Engineer: What is the starting design, and how does it sit on the target?

The target is a rhodanese-like domain-containing protein from Clostridiaceae: MYKDIDITESIKLIDENKDLIILDVRTEEEYKEDGYIKNAKLIPLGRLLFSIDELDGYEDSPILVYCRRGSRSMQACEILEDNGFTELYNMMGGFSKLVNEGPKELWNK

The binder is an antibody Fv, numbered sequentially along each chain: VH: EVQLQQSGPDLVKPGASVKISCKTSGYTFIASRMHWVKQSHGKSLEWIGGIWAHSGKTSYNQKFKDKATMTVDKSSSTGYMELRSLTSEDSAVYYCTREDFPPYVPPYGIYWGQGTLVTVSS VL: DIQMTQTTSSLSASLGDRVTITCSASQGIFDSLNWYQQKPDGTVKLLIYYADDLESGVPSRFSGSGSGTDYSLTISNLEPEDIATYYCQQFYRGLWTFGGGTKLEIK

The two are predicted to dock like this:
Amino acid sequence: MYKDIDITESIKLIDENKDLIILDVRTEEEYKEDGYIKNAKLIPLGRLLFSIDELDGYEDSPILVYCRRGSRSMQACEILEDNGFTELYNMMGGFSKLVNEGPKELWNK
Amino acid sequence: EVQLQQSGPDLVKPGASVKISCKTSGYTFIASRMHWVKQSHGKSLEWIGGIWAHSGKTSYNQKFKDKATMTVDKSSSTGYMELRSLTSEDSAVYYCTREDFPPYVPPYGIYWGQGTLVTVSS
Amino acid sequence: DIQMTQTTSSLSASLGDRVTITCSASQGIFDSLNWYQQKPDGTVKLLIYYADDLESGVPSRFSGSGSGTDYSLTISNLEPEDIATYYCQQFYRGLWTFGGGTKLEIK
């Protein structure tokens, strides 16, 4: 079962876990145009199932999944659970809330 | 454009079963989720369940768990819903939907079939 | 189960009016909400997804708003083709629930 976590918890998870996988499930346009969390791996939601092998070996690693506001990343967590991923975090509020409320050093534009 | 073509209409007797098909086009069907929705005459929309095309994994509304069975055939891009032990309460229009998650804008889409009228008569 | 309530089952308005249709969830759904239009012939279309994002091909006079448990659909300049029944639908954690619908009629 994945966990919905708020921006404060998400920031703490990023700061405290060097092994954290940060998964961006937005479109390529959003990634290129709006910015992204540093070290995030981009796999758009519509491509996630076909690209699941890009996450081989990380099935038991902590993965923070985000999108613009949290709905696509929730749906991505459903796909990942279905495919054997065991420690998933959905970032509620998404990139939009992080940009507006979080530290600037966590993301690039 | 994603299009969904449903079978029917169906006229069936009480106690029988009916299987509705929902054919859609396109390579991306495997990455989609299909849902089934009931609408009794003059009533609201009622979710029956959803099925992931790639795995066949289902989620059912508890109300329909013992009434409906959803399946998919990946090779024909077709979903199916079987309703069993039919009663007059099952007379309704049944819709299939396809929930898509494009990797481009707009990143979400839901497309509806034309509906299948099922009439259960004695 | 998450219950979705549209307290107004029927609404009459004049052409050109601004119309607002409301929808409440029994718990927070984190913007996991869609709005649909069902025409009298039974045709259903997605209008708004993720609470406030406009679907492709939907006129800009349609807009969505809200958060938490309370959501709204607004039509800013009512046109004759907007005669329909409007449904909200939540999809939090992959389970769907529809509101009861709001039938919009022209006076």
């Amino acid at each position: 079962m994945y966990k919905d976590i708020d921006i404060t918890e998400s920031i703490k998870l990023i700061d405290e876990n060097k092994d954290l996988i940060i998964l961006d499930v937005r479109t390529e346009e959003e990634y290129k145009e709006d910015g992204y969390i540093k070290n995030a791996k981009l796999i758009p939601l519509g491509r996630l199932l076909f690209s699941i092998d890009e996450l081989d070996g990380y099935e038991d690693s902590p993965i923070l999944v985000y999108c613009r506001r949290g709905s696509r990343s929730m749906q991505a967590c459903e796909i990942l659970e279905d495919n054997g991923f065991t420690e998933l975090y959905n970032m509620m509020g998404g990139f939009s809330k992080l940009v507006n409320e979080g530290p600037k050093e966590l993301w690039n534009k | 454009e994603v299009q969904l073509q449903q079978s029917g209409p169906d006229l069936v007797k009480p106690g029988a079963s009916v299987k509705i098909s929902c054919k859609t086009s396109g390579y991306t069907f495997i990455a989609s989720r299909m849902h089934w929705v009931k609408q009794s005459h003059g009533k609201s929309l009622e979710w029956i369940g959803g099925i992931w095309a790639h795995s066949g994994k289902t989620s059912y509304n508890q109300k329909f768990k013992d009434k409906a069975t959803m399946t998919v055939d990946k090779s024909s891009s077709t979903g199916y819903m079987e309703l069993r032990s039919l009663t007059s309460e099952d007379s309704a229009v049944y819709y299939c939907t396809r929930e898509d998650f494009p990797p481009y804008v707009p990143p979400y889409g839901i497309y509806w079939g034309q509906g299948t009228l099922v009439t259960v008569s004695s | 189960d998450i219950q979705m309530t549209q307290t107004t089952s029927s609404l009459s308005a004049s052409l050109g009016d601004r119309v607002t249709i409301t929808c409440s969830a029994s718990q927070g759904i984190f913007d996991s909400l869609n709005w649909y239009q069902q025409k009298p012939d039974g045709t259903v279309k997605l209008l708004i997804y993720y609470a406030d994002d406009l679907e492709s091909g939907v006129p800009s006079r349609f807009s969505g708003s809200g958060s938490g448990t309370d959501y709204s659909l607004t039509i800013s300049n009512l046109e004759p083709e907007d005669i329909a029944t409007y449904y909200c639908q939540q999809f939090y954690r992959g389970l769907w629930t529809f509101g009861g619908g709001t039938k919009l009629e022209i006076k």

Analyst: All structures and binding outcomes here are predictions, with no measurements behind them. Binder residues carry VH or VL; the rest belong to the target.

The Fv straddles the target helix running from S71 to N83. VH F101, VH W52, VL Y50 and VL F91 lay aromatic rings against it, while VH R33 and VH K57 form salt bridges with E78 and D82. To either side, VH CDR1 meets F50 and VL CDR3 reaches Y2 and D4.

Engineer: Might VH F101→R + VH Y104→Q be expected to bind more poorly?

Analyst: Yes, far poorer binding is expected. VH F101, in CDR3, rests against L45 and Q75, whereas VH Y104 only grazes T27 and E29. The variant has no reliable pose. A charge beside L45 is plausibly costly, but the two substitutions are not separated.

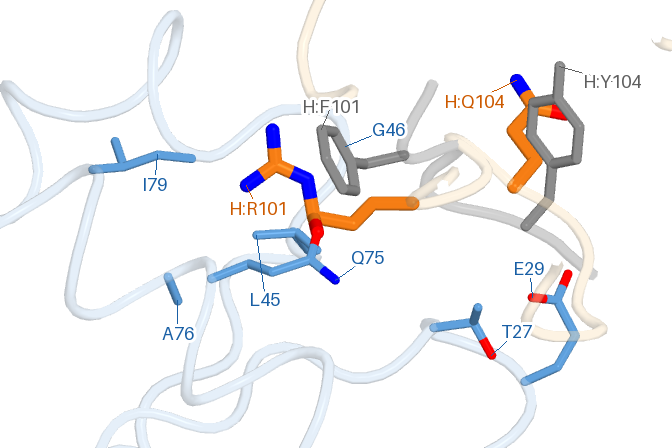
VH F101→R + VH Y104→Q near T27, E29, L45 and Q75, with old side chains gray, new ones orange and target residues blue. Throughout, dashed lines are the polar contacts of just the one model drawn; the discussion ignores those that don't recur across predictions.

Engineer: Any binding benefit from VL F30→L?

Analyst: Yes, a predicted benefit, making this the running best. Both side chains contact M92 from CDR1, and the smaller leucine may fit that methionine more comfortably. Elsewhere, VL Y50 and VL F91 gain packing against Q75, although some contacts go, including the backbone hydrogen bond from VH F101 to G46.

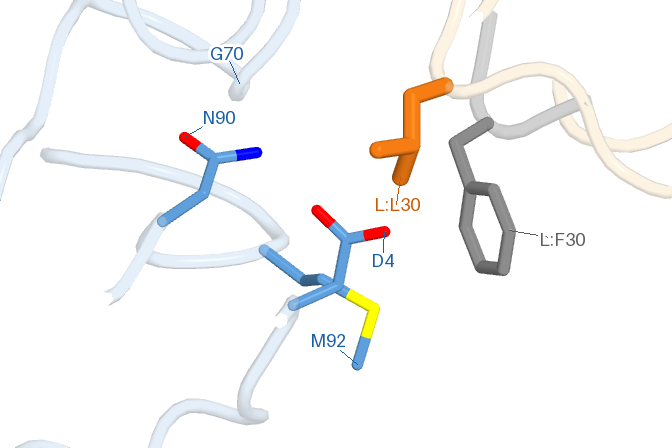
VL F30→L beside target G70, N90 and M92.

Engineer: Does VH F101→S + VL R93→I bind less or more avidly than the running best?

Analyst: Far less avidly, by prediction, and no dependable pose emerges. Serine removes the ring that meets L45. In CDR3, VL R93 lies against Y2 and pairs with D4, a salt bridge isoleucine cannot make. Either loss could matter.

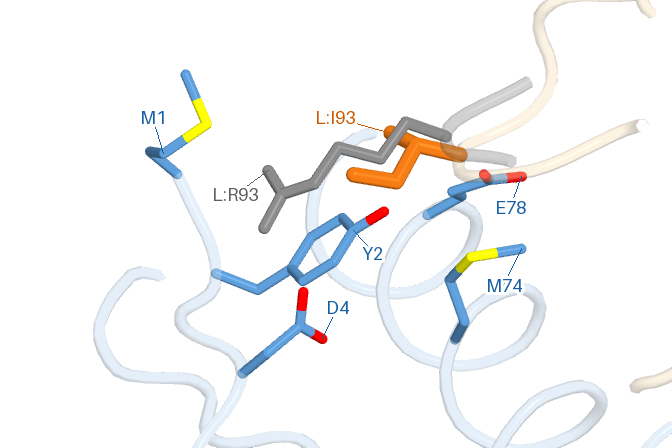
VL R93→I near target Y2 and D4, with the variant laid onto the earlier pose.

Engineer: Is VH H54→K + VH P102→D expected to keep, gain or lose binding?

Analyst: It is likely to gain, and both substitutions carry forward. In CDR2, VH 54 trades contact with L49 for a hydrogen bond to N83, which lysine's reach may allow. VH 102 only brushes G46 before and after. New packing includes VH W52 against E78 and VH P103 against F50, so the benefit may be partly indirect, and neither substitution earns sole credit.

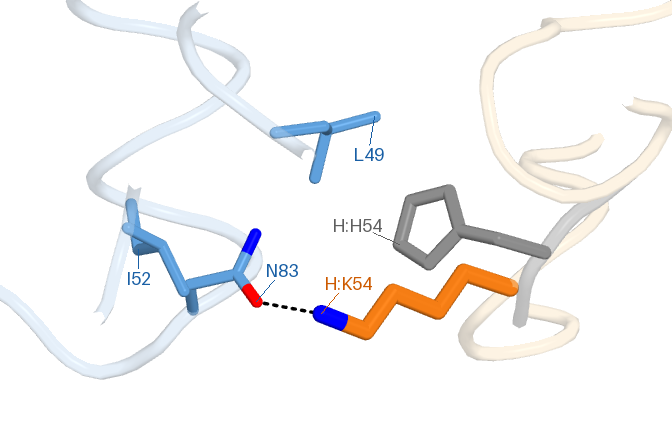
VH H54→K among target L49, I52 and N83.

Engineer: Would VL R93→W + VL G94→K help or hurt the interaction?

Analyst: Neither, really, in the prediction, so the running best stays. Tryptophan gives up the D4 salt bridge but hydrogen-bonds to that residue and spreads over Y2, M74, C77, E78 and N90. Lysine keeps the backbone bond to E78 and adds a salt bridge with E81. A larger footprint is not automatically a better one.

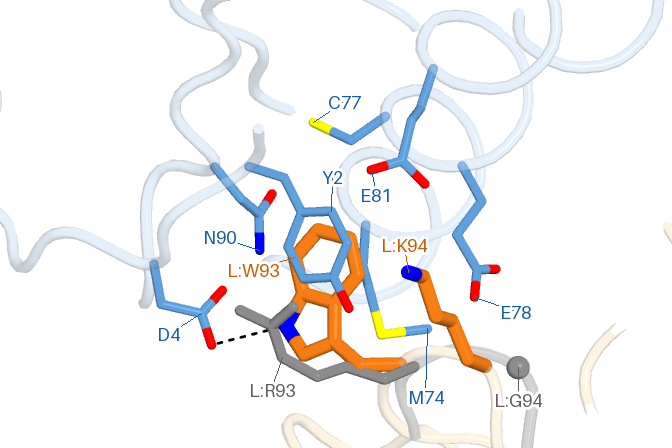
VL R93→W + VL G94→K with target Y2, D4, M74, E78 and E81.

Engineer: Might VH F101→S + VL L30→D bind more poorly?

Analyst: Yes, much poorer binding is expected. Serine holds no stable contact where the ring met L45 and Q75. Aspartate leaves M92 and hydrogen-bonds to S71, and the Fv sits differently. Removing hydrophobic contacts from both chains probably undermines the original seating.

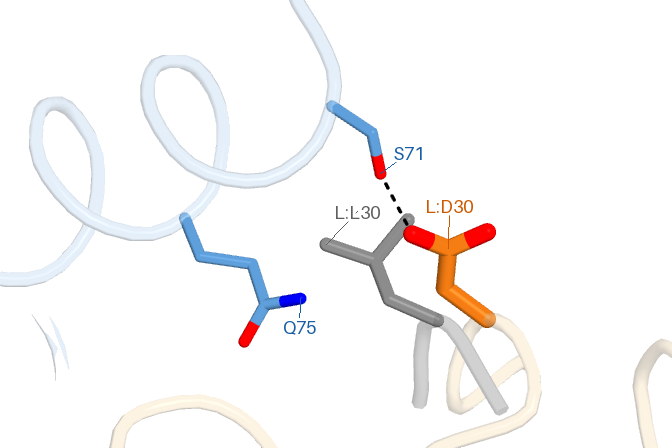
VL L30→D near target S71 and Q75, with the old binder laid onto the new pose.

Engineer: Any benefit from VH P106→E + VH Y108→F?

Analyst: Yes, binding is predicted to improve, and this becomes the running best. Both lie in CDR3. Glutamate just reaches T27, where proline had no lasting contact. Phenylalanine loses tyrosine's hydrogen bond and most of its contact with Q75, and VH E99 also loses its bond there. VH D102 gains a backbone bond to G46. The loop may settle better, but the contacts do not clearly explain the gain.

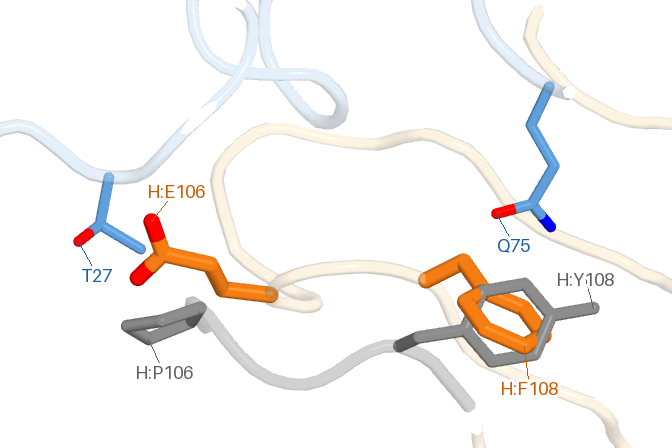
VH P106→E + VH Y108→F with target T27 and Q75.

Engineer: Does VL F91→G + VL G94→R bind less or more avidly?

Analyst: Far less avidly, as modelled. Glycine removes the CDR3 ring that covers M74 and Q75. Arginine adds salt bridges with E81 and D82, while VH W52 loses its packing against E78 and D82, and VH K54 leaves N83. The new charge pairs apparently cannot replace the ring, and may themselves disturb VH CDR2.

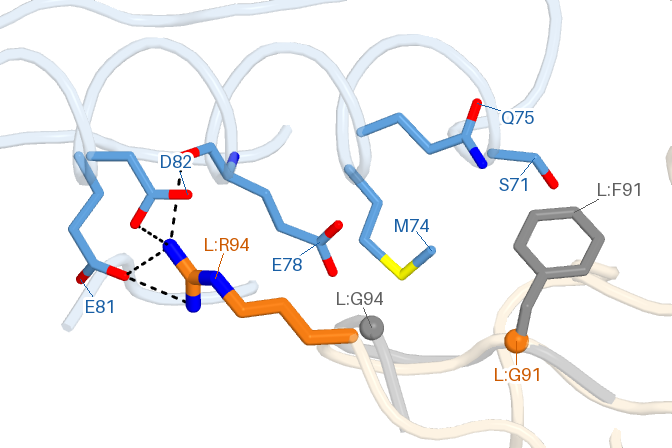
VL F91→G + VL G94→R along target M74, Q75, E78, E81 and D82.

Engineer: Should VL L30→S keep, gain or lose binding?

Analyst: It is likely to lose a great deal. Serine gives up M92 and merely skims R69, G70 and S71. As a lone substitution, it suggests that this position needs a hydrophobic side chain long enough to reach the methionine.

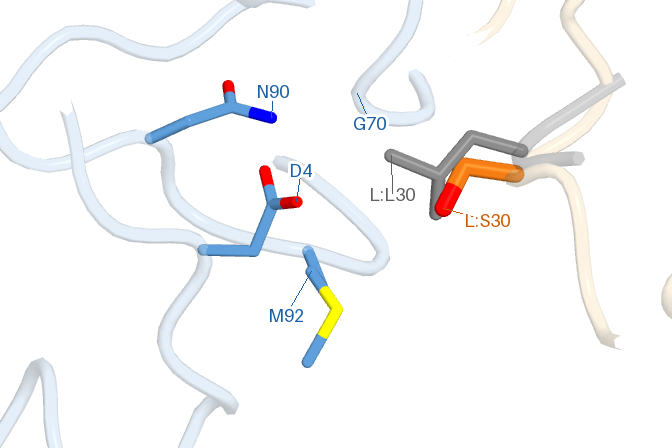
VL L30→S near target G70 and M92.

Engineer: Would VH S55→N help or hurt?

Analyst: It is predicted to hurt badly. Both residues hydrogen-bond to D82 from CDR2, so that contact does not explain it. VH W52 loses its packing against E78 and VH D102 its bond to G46, hinting that the larger amide shifts the fit.

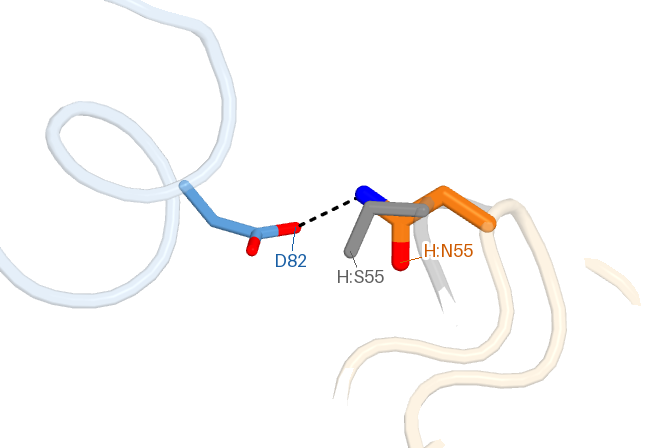
VH S55→N beside target D82.

Engineer: Might VH F101→T + VL D31→Q be expected to bind more poorly?

Analyst: Yes, far poorer binding is expected, with no trustworthy pose. VH F101 now touches L45, Q75 and I79, a patch threonine is probably too short to span. Glutamine also removes the charge that pairs VL D31, in CDR1, with R69. This variant alone cannot apportion the damage.

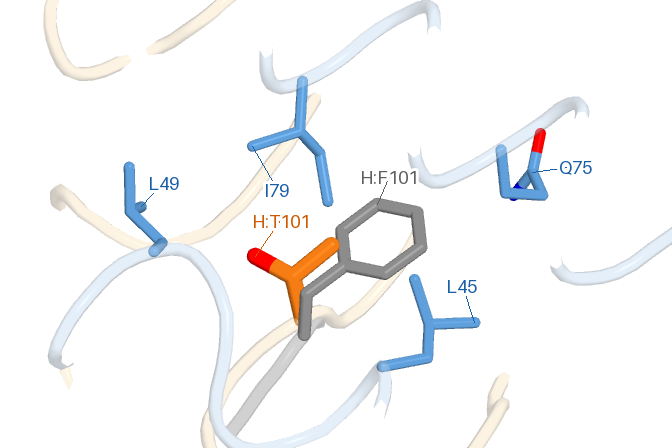
VH F101→T among target L45, L49, Q75 and I79.

Engineer: Any binding benefit from VL Y50→S + VL Y92→F?

Analyst: None; it is a large predicted liability. In CDR2, VL Y50 lies across S71, R72 and Q75 and hydrogen-bonds to Q75, whereas serine hardly reaches the target. Phenylalanine at VL 92 keeps M74 but lacks the hydroxyl that bonds to D4, and neighboring VL R93 lets go of Y2. Both substitutions may contribute.

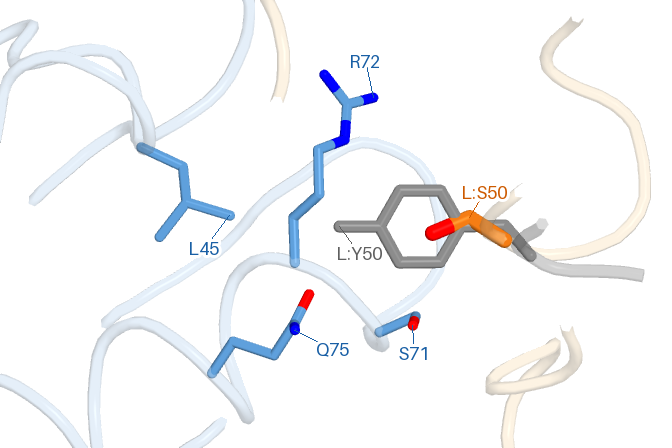
VL Y50→S facing target S71, R72 and Q75.

Engineer: Is VH R33→S + VH P103→Y less or more avid than the running best?

Analyst: Far less avid, by computation, and its placement is uncertain. Serine cannot reproduce the CDR1 salt bridge to E78. Tyrosine replaces a compact, rigid proline nestled against R47 and F50. Lost charge pairing, added bulk or a looser CDR3 could each be responsible.

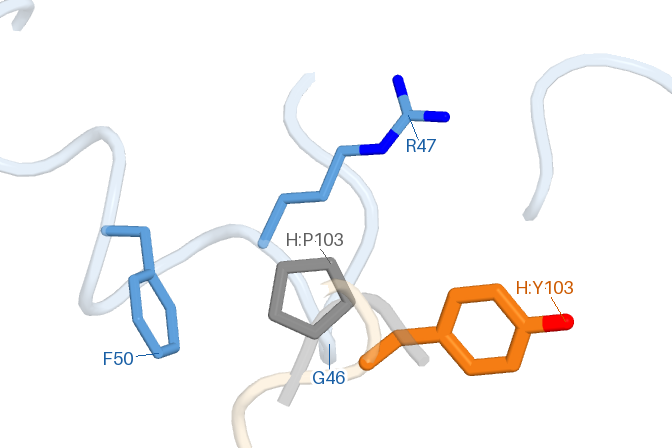
VH P103→Y near target G46, R47 and F50, with the variant laid onto the earlier pose.

Engineer: Is VH W52→H + VH F101→Y expected to keep, gain or lose binding?

Analyst: It is likely to lose heavily, and no convincing pose appears. Histidine offers less surface than the tryptophan spanning E78, I79 and D82, while tyrosine may push a hydroxyl toward the nonpolar L45 and I79. Keeping both positions aromatic is not enough.

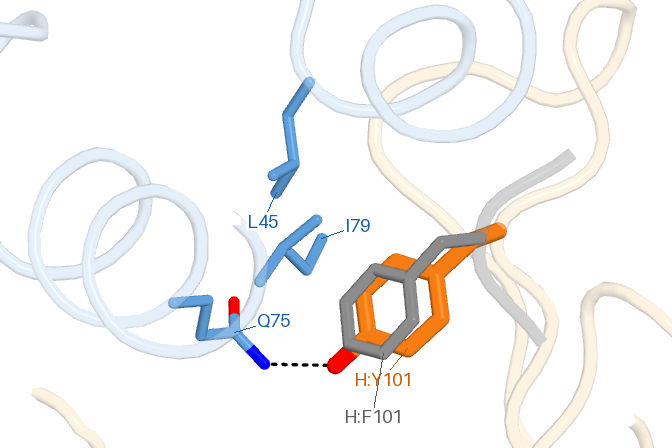
VH F101→Y against target L45, Q75 and I79.

Engineer: Would VL D31→Q alone help or hurt?

Analyst: Hurt, according to the prediction. Glutamine still touches R69, but the salt bridge is gone, so the charge appears useful. The drop is smaller than when VH F101→T accompanies it, suggesting that threonine does harm of its own.

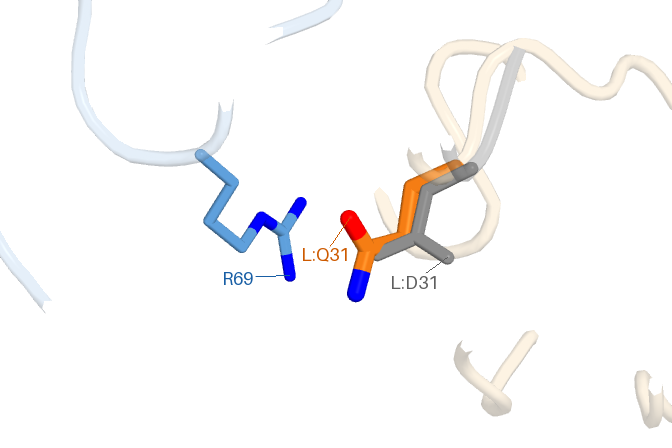
VL D31→Q beside target R69.

Engineer: Might VL F91→L + VL Y92→F bind more poorly?

Analyst: Yes, much poorer binding is expected, and the pose is unresolved. Leucine stays hydrophobic but lacks the flat face that meets M74 and Q75, and phenylalanine cannot hydrogen-bond to D4. Both variants containing VL Y92→F fare badly, though neither isolates it.

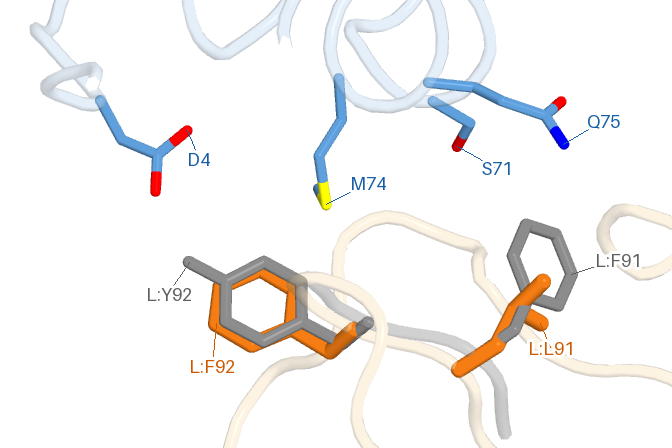
VL F91→L + VL Y92→F with target D4, M74 and Q75.

Engineer: Any benefit from VL F91→Q?

Analyst: None; it is a severe predicted liability. Glutamine makes only glancing contact with M74, Q75 and E78, while VL S32 loses its hydrogen bond to S71 and VH D102 its hold on G46 and F50. The ring seems to steady the interface beyond its own neighbors.

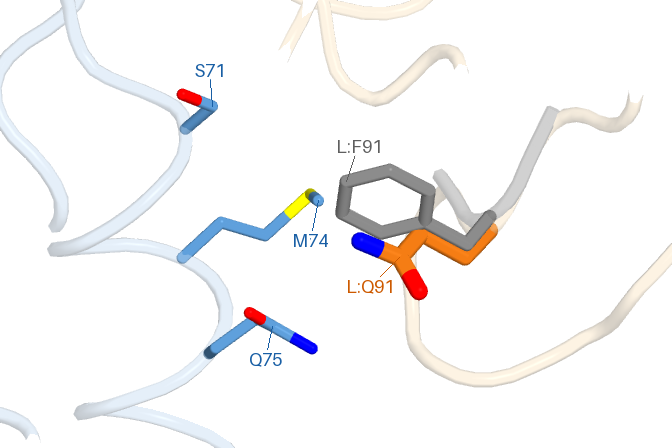
VL F91→Q near target S71, M74 and Q75.

Engineer: Which design is best overall?

Analyst: The one carrying VL F30→L + VH H54→K + VH P102→D + VH P106→E + VH Y108→F. It is predicted to bind far better than the start, with a confidently modelled interface.

Its sequence is: VH: EVQLQQSGPDLVKPGASVKISCKTSGYTFIASRMHWVKQSHGKSLEWIGGIWAKSGKTSYNQKFKDKATMTVDKSSSTGYMELRSLTSEDSAVYYCTREDFDPYVEPFGIYWGQGTLVTVSS VL: DIQMTQTTSSLSASLGDRVTITCSASQGILDSLNWYQQKPDGTVKLLIYYADDLESGVPSRFSGSGSGTDYSLTISNLEPEDIATYYCQQFYRGLWTFGGGTKLEIK

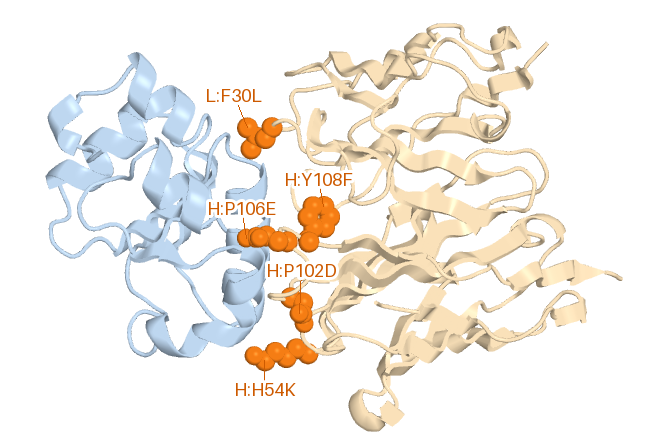
The whole final complex, with the target pale blue, the binder pale orange and side chains that differ from the start as orange spheres.

Engineer: What does this target want from a binder?

Analyst: The predictions favor an aromatic core on the target helix: phenylalanine at VL 91 against M74 and Q75, phenylalanine at VH 101 against L45, Q75 and I79, and VL Y50 and VH W52 alongside. Of these, only VL 91 is changed alone, though every variant altering VH 101 fares far worse.

Around that core, they favor leucine at VL 30 for M92, aspartate at VL 31 for R69, and a small serine at VH 55 for D82. Paired substitutions support VH K54 with VH D102, and VH E106 with VH F108. The favored design also retains VH R33 for E78, and VL Y92 and VL R93 for D4, although VL R93→W + VL G94→K is tolerated.

They argue against shrinking the core rings or making them polar, putting a polar residue at VL 30, neutralizing VL 31, or counting on extra peripheral salt bridges to repay lost central packing.